Designing a minibinder against a TusD sulfurtransferase homolog

Our target is a homolog of the sulfurtransferase TusD from Paraphotobacterium marinum. The site combines an exposed strand edge with neighboring helices, offering a hydrophobic patch bordered by positive charges.

The target sequence, possibly one domain of the protein, is: MLIVKYLLIINKASYNSQRIISSLLFAEALLKKDHIIDKVFFYADATTIANKNIYYSSDETNFLEKWVKLSKNYKFELHLCHTAASKRGIVESNTDYLDTNFILSGLSVMSESLLMVDRVVQF

Our starting binder has 68 residues: QVYFIDEDGKISEDSYHFNANPKILEKAKKYLEKKDSKKSKEILKEVKDILEIFKSIGLTPEQFDKDQ

A model of the two together, with the target as the first chain:
Amino acid sequence: MLIVKYLLIINKASYNSQRIISSLLFAEALLKKDHIIDKVFFYADATTIANKNIYYSSDETNFLEKWVKLSKNYKFELHLCHTAASKRGIVESNTDYLDTNFILSGLSVMSESLLMVDRVVQF
Amino acid sequence: QVYFIDEDGKISEDSYHFNANPKILEKAKKYLEKKDSKKSKEILKEVKDILEIFKSIGLTPEQFDKDQ
């Protein structure tokens, strides 16, 4: 089986929407098939995933924790569109809100990943 | 290589990403199955690979769009 390198872009989701759930399940499935994730890029409302103050009840999946665990286990970065995150109050200076496992990034990082990957999938 | 899939499921050879929506990907699959070029066959394989991943996680197209 040919190993495929992916860039995942997630731009239509609040922190607990079906699109966030689908993106996480997709990422897990492709990694189980021994494919590679180069980066995951969160845009628009999806940048809210990085808010570490989101309350998750005991019967909810904590998607921040799941993404961070996956990122650490498989050695890929989690990137937030800097402008979209900033508009939602997610900035480097507010360490009470921003989980430090997420990187605030500009378009140049995405452009570099586009040159390095085999496939780009947008949620 | 990155491809754009429009809302009708048609694929531009200048596209830069696949839409993850399984309904759009199924339309793209049907469109590409009607084509007979080497490039369309390559893109069709990529679309099928992505659809197989969605199939393996058991999400229906309705579940994918539920929060819209």
């Amino acid at each position: 089986m040919l190993i495929v390198k992916y860039l995942l872009i997630i731009n239509k989701a609040s922190y607990n929407s079906q699109r966030i759930i689908s993106s996480l399940l997709f990422a897990e499935a492709l990694l189980k098939k021994d494919h590679i994730i180069d980066k995951v890029f969160f845009y628009a409302d999806a940048t809210t995933i990085a808010n570490k103050n989101i309350y998750y009840s005991s019967d909810e999946t904590n998607f921040l924790e799941k993404w961070v665990k996956l990122s650490k286990n498989y050695k890929f970065e989690l990137h937030l569109c800097h402008t979209a995150a900033s508009k939602r109050g997610i900035v480097e200076s507010n360490t009470d809100y921003l989980d430090t496992n997420f990187i605030l990034s500009g378009l140049s990082v995405m452009s570099e990943s586009l040159l390095m990957v085999d496939r780009v999938v947008q949620f | 290589q990155v491809y754009f899939i429009d809302e009708d499921g048609k694929i531009s050879e200048d596209s830069y990403h696949f839409n993850a929506n399984p309904k759009i990907l199924e339309k793209a699959k049907k469109y590409l199955e009607k084509k007979d070029s080497k490039k369309s066959k390559e893109i069709l394989k990529e679309v099928k690979d992505i659809l197989e991943i969605f199939k393996s996680i058991g999400l229906t197209p309705e579940q994918f769009d539920k929060d819209q």

Every structure and every effect on binding here is computed, and none is measured.

At the outset, binder F18 and A20 pair with the target strand through backbone hydrogen bonds at V120 and Q122. The binder's second helix lays I50, I53 and F54 against target F26, and the following loop reaches target Q18, R19 and S22. Each round mutates the best binder so far, which we call the template.

We begin in that loop with L59K/K66L/D67S. L59 rests on target S22, K66 grazes target Q18, and D67 hydrogen bonds to the Q18 backbone. The combination is predicted to be neutral, so the template stays. The pose shifts: K59 meets target L25 and the loop loses several contacts, while the helix gains target Y6 and A29. Gains and losses may cancel.

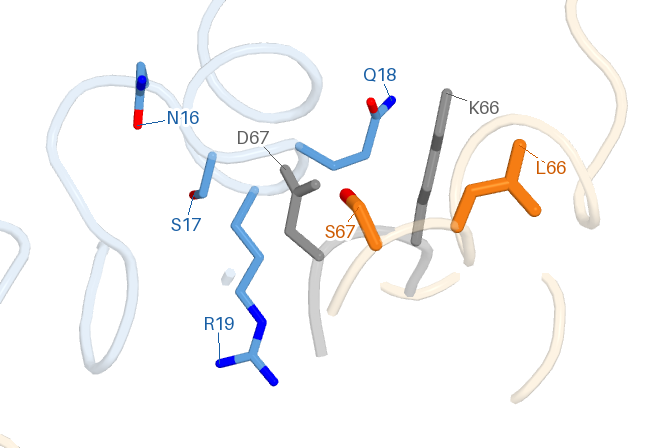
K66L/D67S near target Q18 and R19, with old side chains gray, new ones orange and target residues blue. The close-ups each come from a single predicted structure, whose polar contacts are dashed; some don't hold up in repeat predictions, and the text doesn't count them.

Round two is Y16K/D67N. Y16, just before the binder's strand, only brushes target V120, while D67 has its bond to target Q18. This pair outperforms the template in silico and replaces it. K16 makes a backbone hydrogen bond with V120, and N67 hardly reaches Q18. Longer strand pairing is a plausible reason, though the two mutations are not separated here.

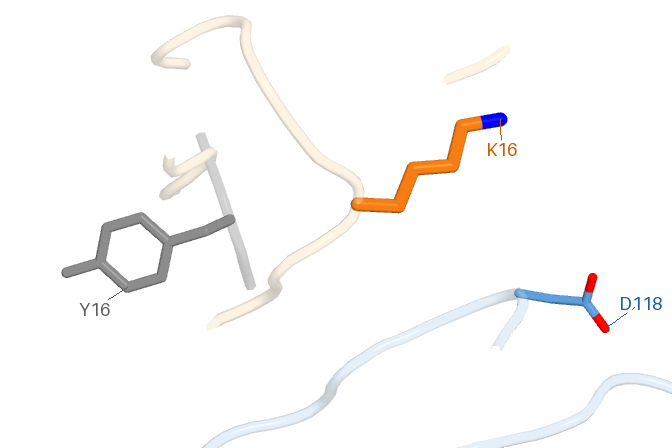
Y16K beside target D118, with the old binder laid onto the new pose.

Next comes E46Y/I53V/I57G, all in the second helix. E46 forms a salt bridge with target R119, I53 touches target F26 and K33, and I57 covers target L25. The prediction is deleterious. V53 reaches additional neighbors, but Y46 cannot keep the salt bridge and G57 nearly lets go of L25. Glycine may also loosen the helix.

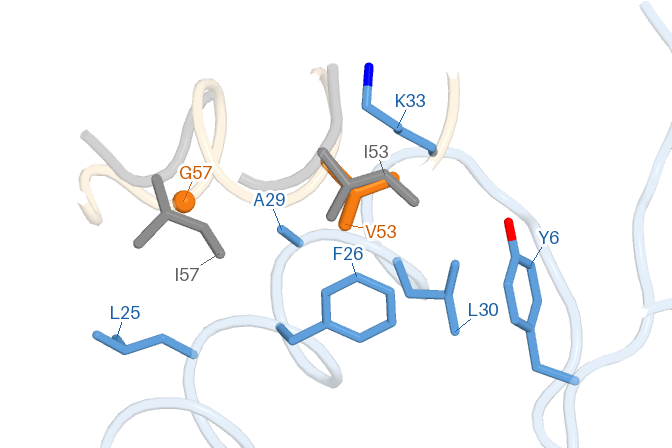
I53V/I57G facing target L25, F26, A29, L30 and K33.

I50V trims one carbon from a helix residue nestled against target F26, R119 and V121. The variant underperforms in silico. Valine retains only F26, and the binder's loop loses two polar links. Isoleucine's extra reach probably helps it span the target's helix and strand.

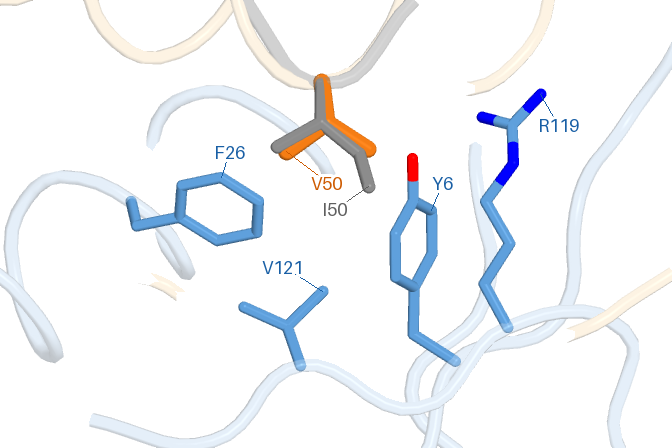
I50V among target Y6, F26, R119 and V121.

With K16Q we revisit the residue whose backbone pairs with target V120. The mutation is predicted to be deleterious. That hydrogen bond disappears, and binder F18 and I50 lose target R119. A side chain can evidently matter even when the contact runs through the backbone, perhaps here because lysine is drawn toward the acidic target D118.

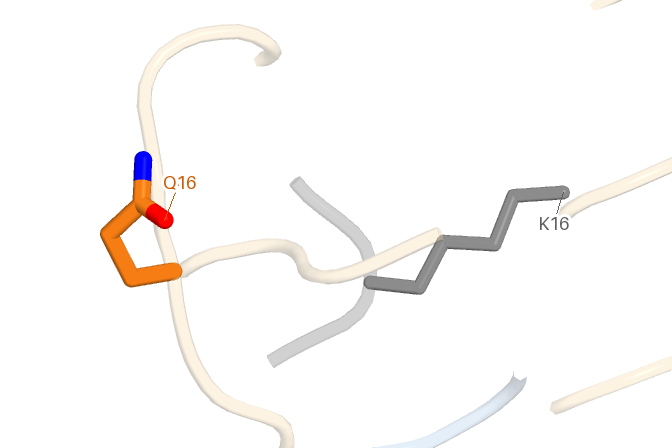
K16Q, with the old binder laid onto the new pose and no target residue close enough to draw.

One position along, H17I replaces a strand histidine that lies against target V120 and Q122 and hydrogen bonds to the latter. The computed effect is neutral, and we keep histidine. Isoleucine preserves both packing contacts without the hydrogen bond, suggesting that this bond is dispensable.

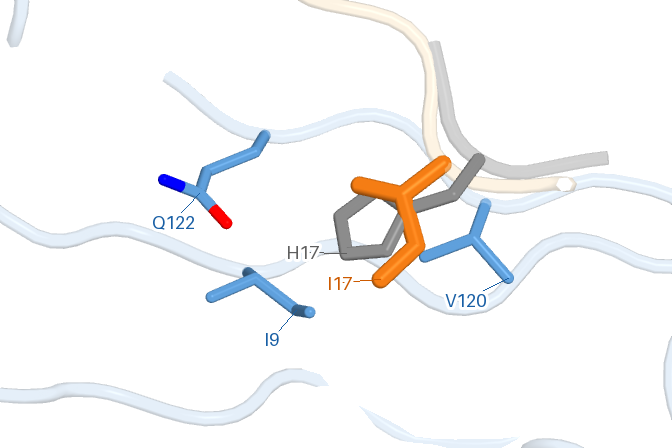
H17I beside target I9, V120 and Q122.

Round seven, I53D, changes a helix residue touching target F26 and K33. It underperforms by a wide margin in silico, and the binder can no longer be placed reliably. Despite the nearby lysine, burying a carboxylate against an aromatic ring probably costs too much in lost hydration.

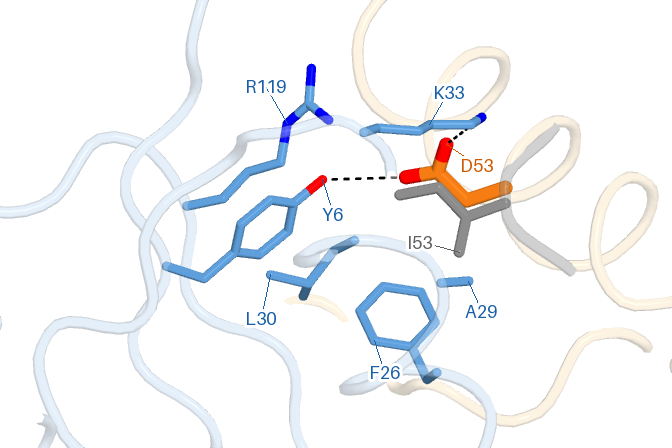
I53D near target F26, A29, L30 and K33.

Now consider V2H/E46S/L59F. V2 has no lasting target contact, E46 pairs with target R119, and L59 sits on target S22. The set is predicted to be beneficial and becomes the template. H2 stays free of the target, S46 hydrogen bonds to R119, and F59 spreads across target Q18, S22 and L25. Binder K16 also gains target D118, although D65 loses its salt bridge to target R19. The broader aromatic surface may help, but the credit belongs to the set.

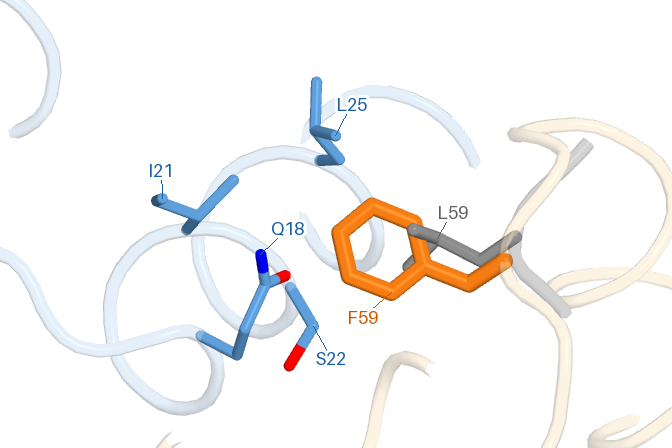
L59F against target Q18, I21, S22 and L25.

I50P/F54T alters two helix residues that share target F26, with I50 also reaching target V121 and F54 reaching target F123. The predicted effect is strongly deleterious, and no dependable binding geometry emerges. Proline likely disrupts the helix, while threonine offers much less hydrophobic surface.

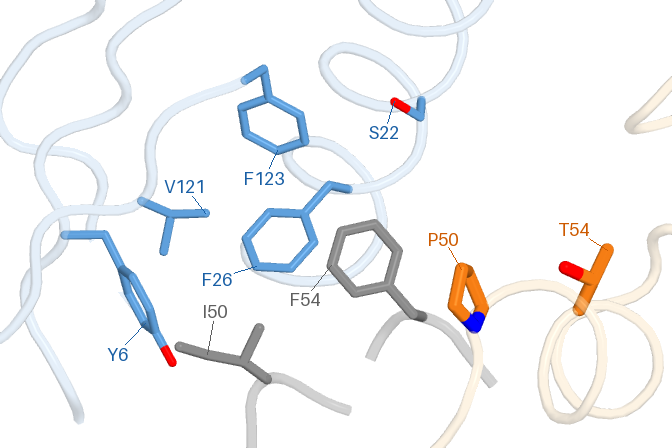
I50P/F54T laid onto the earlier pose, near target F26, V121 and F123.

Round ten changes only the phenylalanine touching target F26 and F123, with F54I. It comes out neutral in silico and is not adopted. Isoleucine gives up F123 but holds F26, so an aromatic ring seems optional at this position.

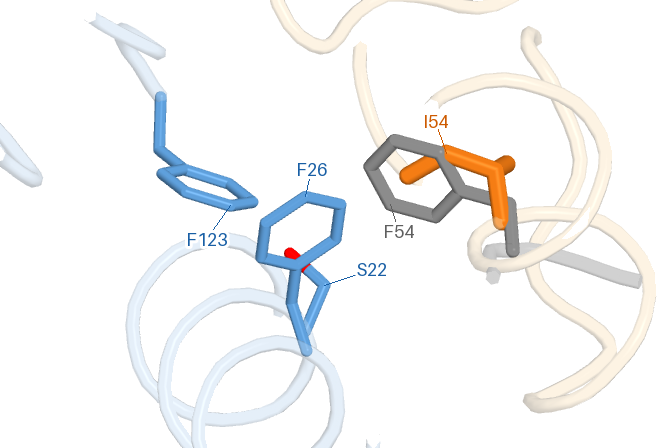
F54I beside target S22, F26 and F123.

Then we have I53Y, where isoleucine currently contacts target F26, L30 and K33. Tyrosine underperforms in silico. It keeps all three partners and even adds a hydrogen bond to target H35, while binder D65 regains target R19 and F59 loses target Q18. These contacts do not readily explain the result, though the larger ring may fit awkwardly.

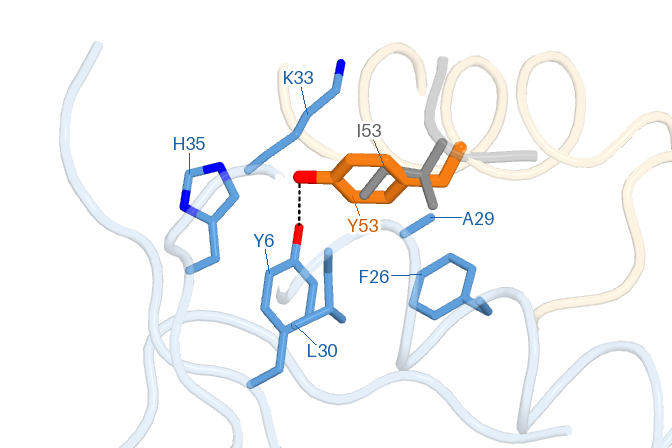
I53Y among target F26, L30, K33 and H35.

In S46I/D49S/F54L, the first two mutations replace a hydrogen bond partner and a salt bridge partner of target R119, and the third replaces the ring on target F26 and F123. Together they are predicted to be highly deleterious. Both polar links vanish, L54 holds only F26, and binder I50 slips off target V121. Disturbing the arginine's partners and the hydrophobic patch at once may be too much.

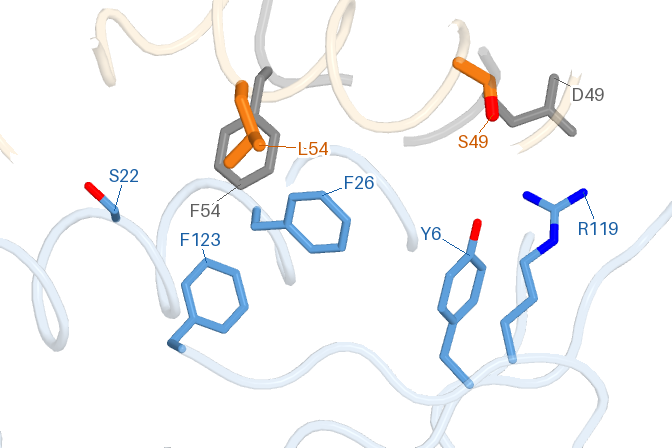
D49S/F54L near target F26, R119 and F123.

Back in the loop, F64D puts an acid where phenylalanine leans on target R19 and S22. The prediction is neutral, leaving the template unchanged. Aspartate finds no steady partner, while binder I57 picks up target F26. The ring's contacts appear to be minor or easily compensated.

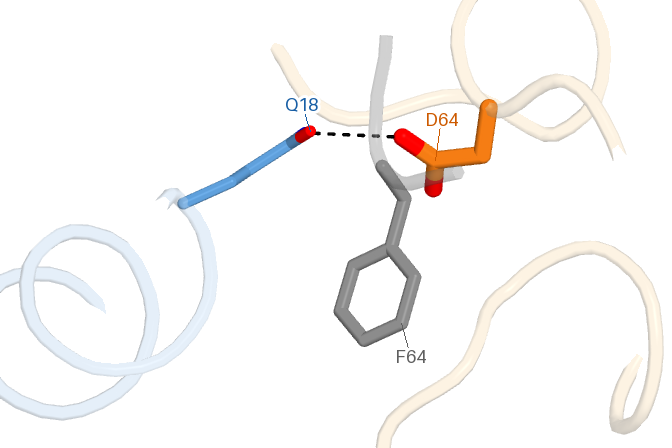
F64D near target Q18, with the old binder laid onto the new pose.

Round fourteen is F18M/E52K/F64H. F18 pairs with the target strand and lies against target R119, E52 has no regular partner, and F64 touches target R19 and S22. This design underperforms in silico. M18 keeps the backbone bonds but loses R119, and neither K52 nor H64 engages the target. Binder I53 also loses target L30 and K33. Aromatic rings pack well with arginine, so removing F18 is one possible cause.

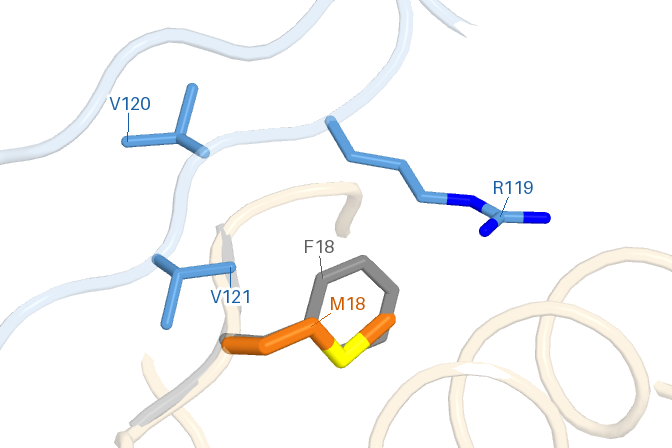
F18M beside target R119, V120 and V121.

A20L/I53W/F54Y enlarges three side chains. A20 bonds to the backbone of target Q122 and touches target F123, while I53 and F54 flank target F26. The variant is predicted to be severely deleterious. There is no trustworthy pose to inspect, but crowding of a closely fitted interface is a reasonable guess.

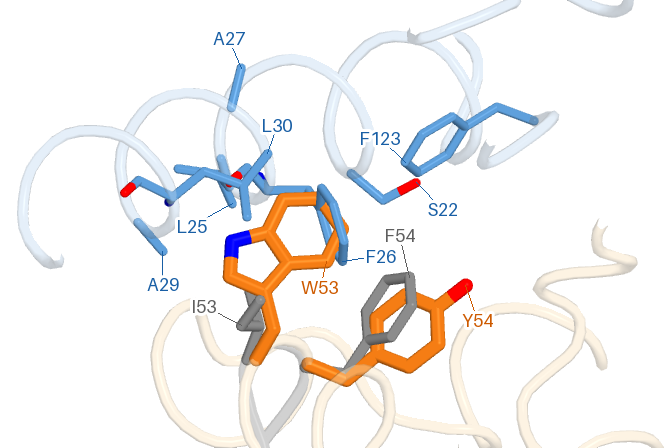
I53W/F54Y laid onto the earlier pose, near target F26, L30 and F123.

Next, F18L/I50T changes the ring on target R119 and the isoleucine spanning target F26 and V121. In silico, it underperforms heavily. Strand pairing survives, but L18 loses R119 and T50 loses V121. This echoes the earlier substitutions at both positions, suggesting that backbone bonds need support from well-fitted side chains.

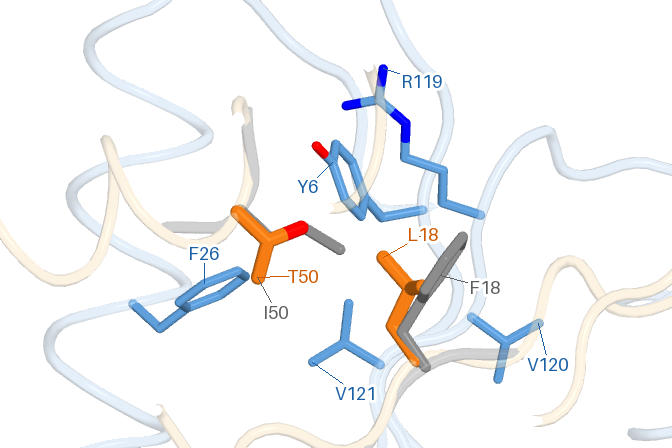
F18L/I50T facing target F26, R119, V120 and V121.

Q63N shortens a loop residue that only skims target Q18. The mutation is predicted to be beneficial, and we carry it forward. N63 still hardly touches Q18, so its own contacts do not explain the gain. Binder I57 adds target F26, and F64 trades target S22 for Q18, which hints at an indirect effect through the shape of the loop.

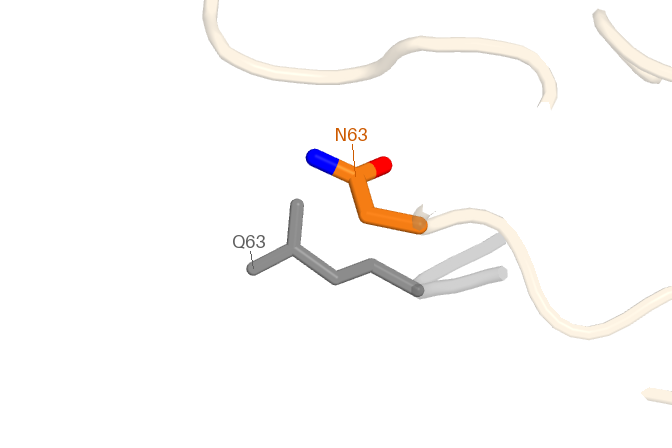
Q63N, with the old binder overlaid on the new pose and no target residue within drawing distance.

F18T/D49E changes two neighbors of target R119, the strand's aromatic ring and the helix's salt-bridging acid. The computed outcome is strongly deleterious. E49 preserves the salt bridge and T18 the backbone bonds, but T18 loses R119 and binder I50 loses target V121. Suspicion again falls on the missing ring, although neither mutation is tested alone.

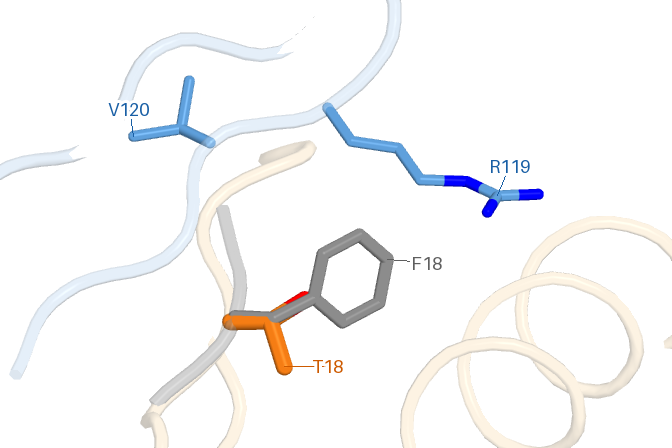
F18T next to target R119 and V120.

Round nineteen is H17W/D49Y, at the histidine on target V120 and Q122 and the aspartate paired with target R119. The pair is predicted to be neutral and is not kept. W17 extends to target I9 and L114, while Y49 leaves R119 to hydrogen bond with target H35. The new contacts may offset the lost salt bridge and some lost helix packing.

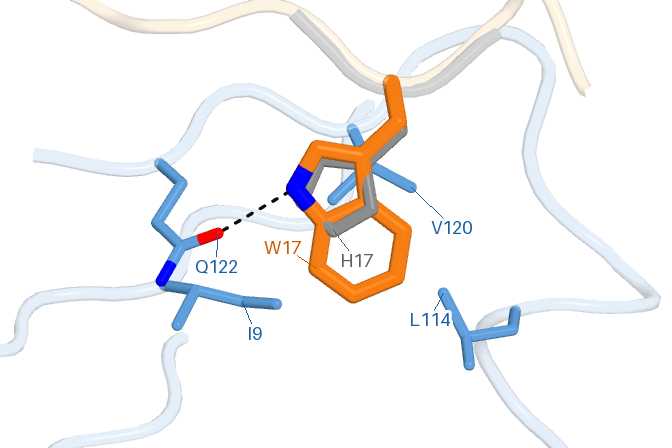
H17W against target I9, L114, V120 and Q122.

The best design overall is therefore the template from round seventeen, carrying V2H/Y16K/E46S/L59F/Q63N/D67N. It far outperforms the starting binder in silico, and its interface is predicted with confidence.

Its sequence is: QHYFIDEDGKISEDSKHFNANPKILEKAKKYLEKKDSKKSKEILKSVKDILEIFKSIGFTPENFDKNQ

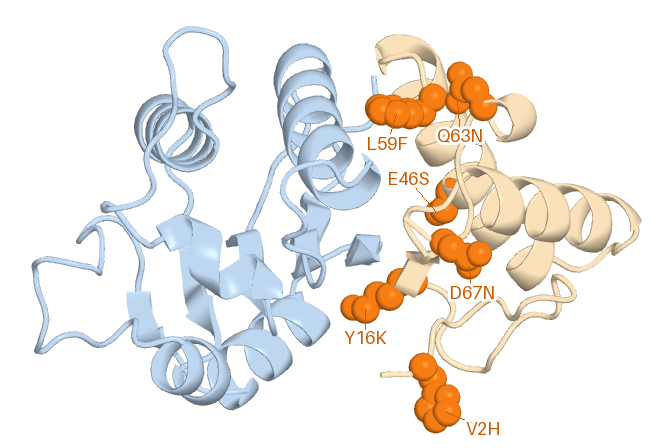
The final complex, with the target pale blue, the binder pale orange and side chains that differ from the start as orange spheres.

So what does this target want? The predictions favor a binder whose backbone, at positions 16, 18 and 20, pairs with target V120 and Q122. Lysine is preferred at 16, where it also reaches target D118 and the backbone of target L114 and V117. Position 17 is more forgiving. Phenylalanine at 18 and a small alanine at 20 look worth keeping, though both are changed only alongside other residues.

On the binder's helix, the predictions favor closely fitted hydrophobic side chains around target F26: isoleucine at 50 and 53, probably also at 57, and phenylalanine or isoleucine at 54. Binder S46 and D49 give target R119 polar partners. In the following loop, asparagine is favored at 63 and phenylalanine at 59 belongs to a favorable set, while position 64 can do without its ring.

The changes to avoid, by these predictions, are shortening position 50 and putting an acid or a large aromatic at 53. Combined mutations also argue, less directly, against proline or glycine in the contacting helix and against giving up the ring at 18.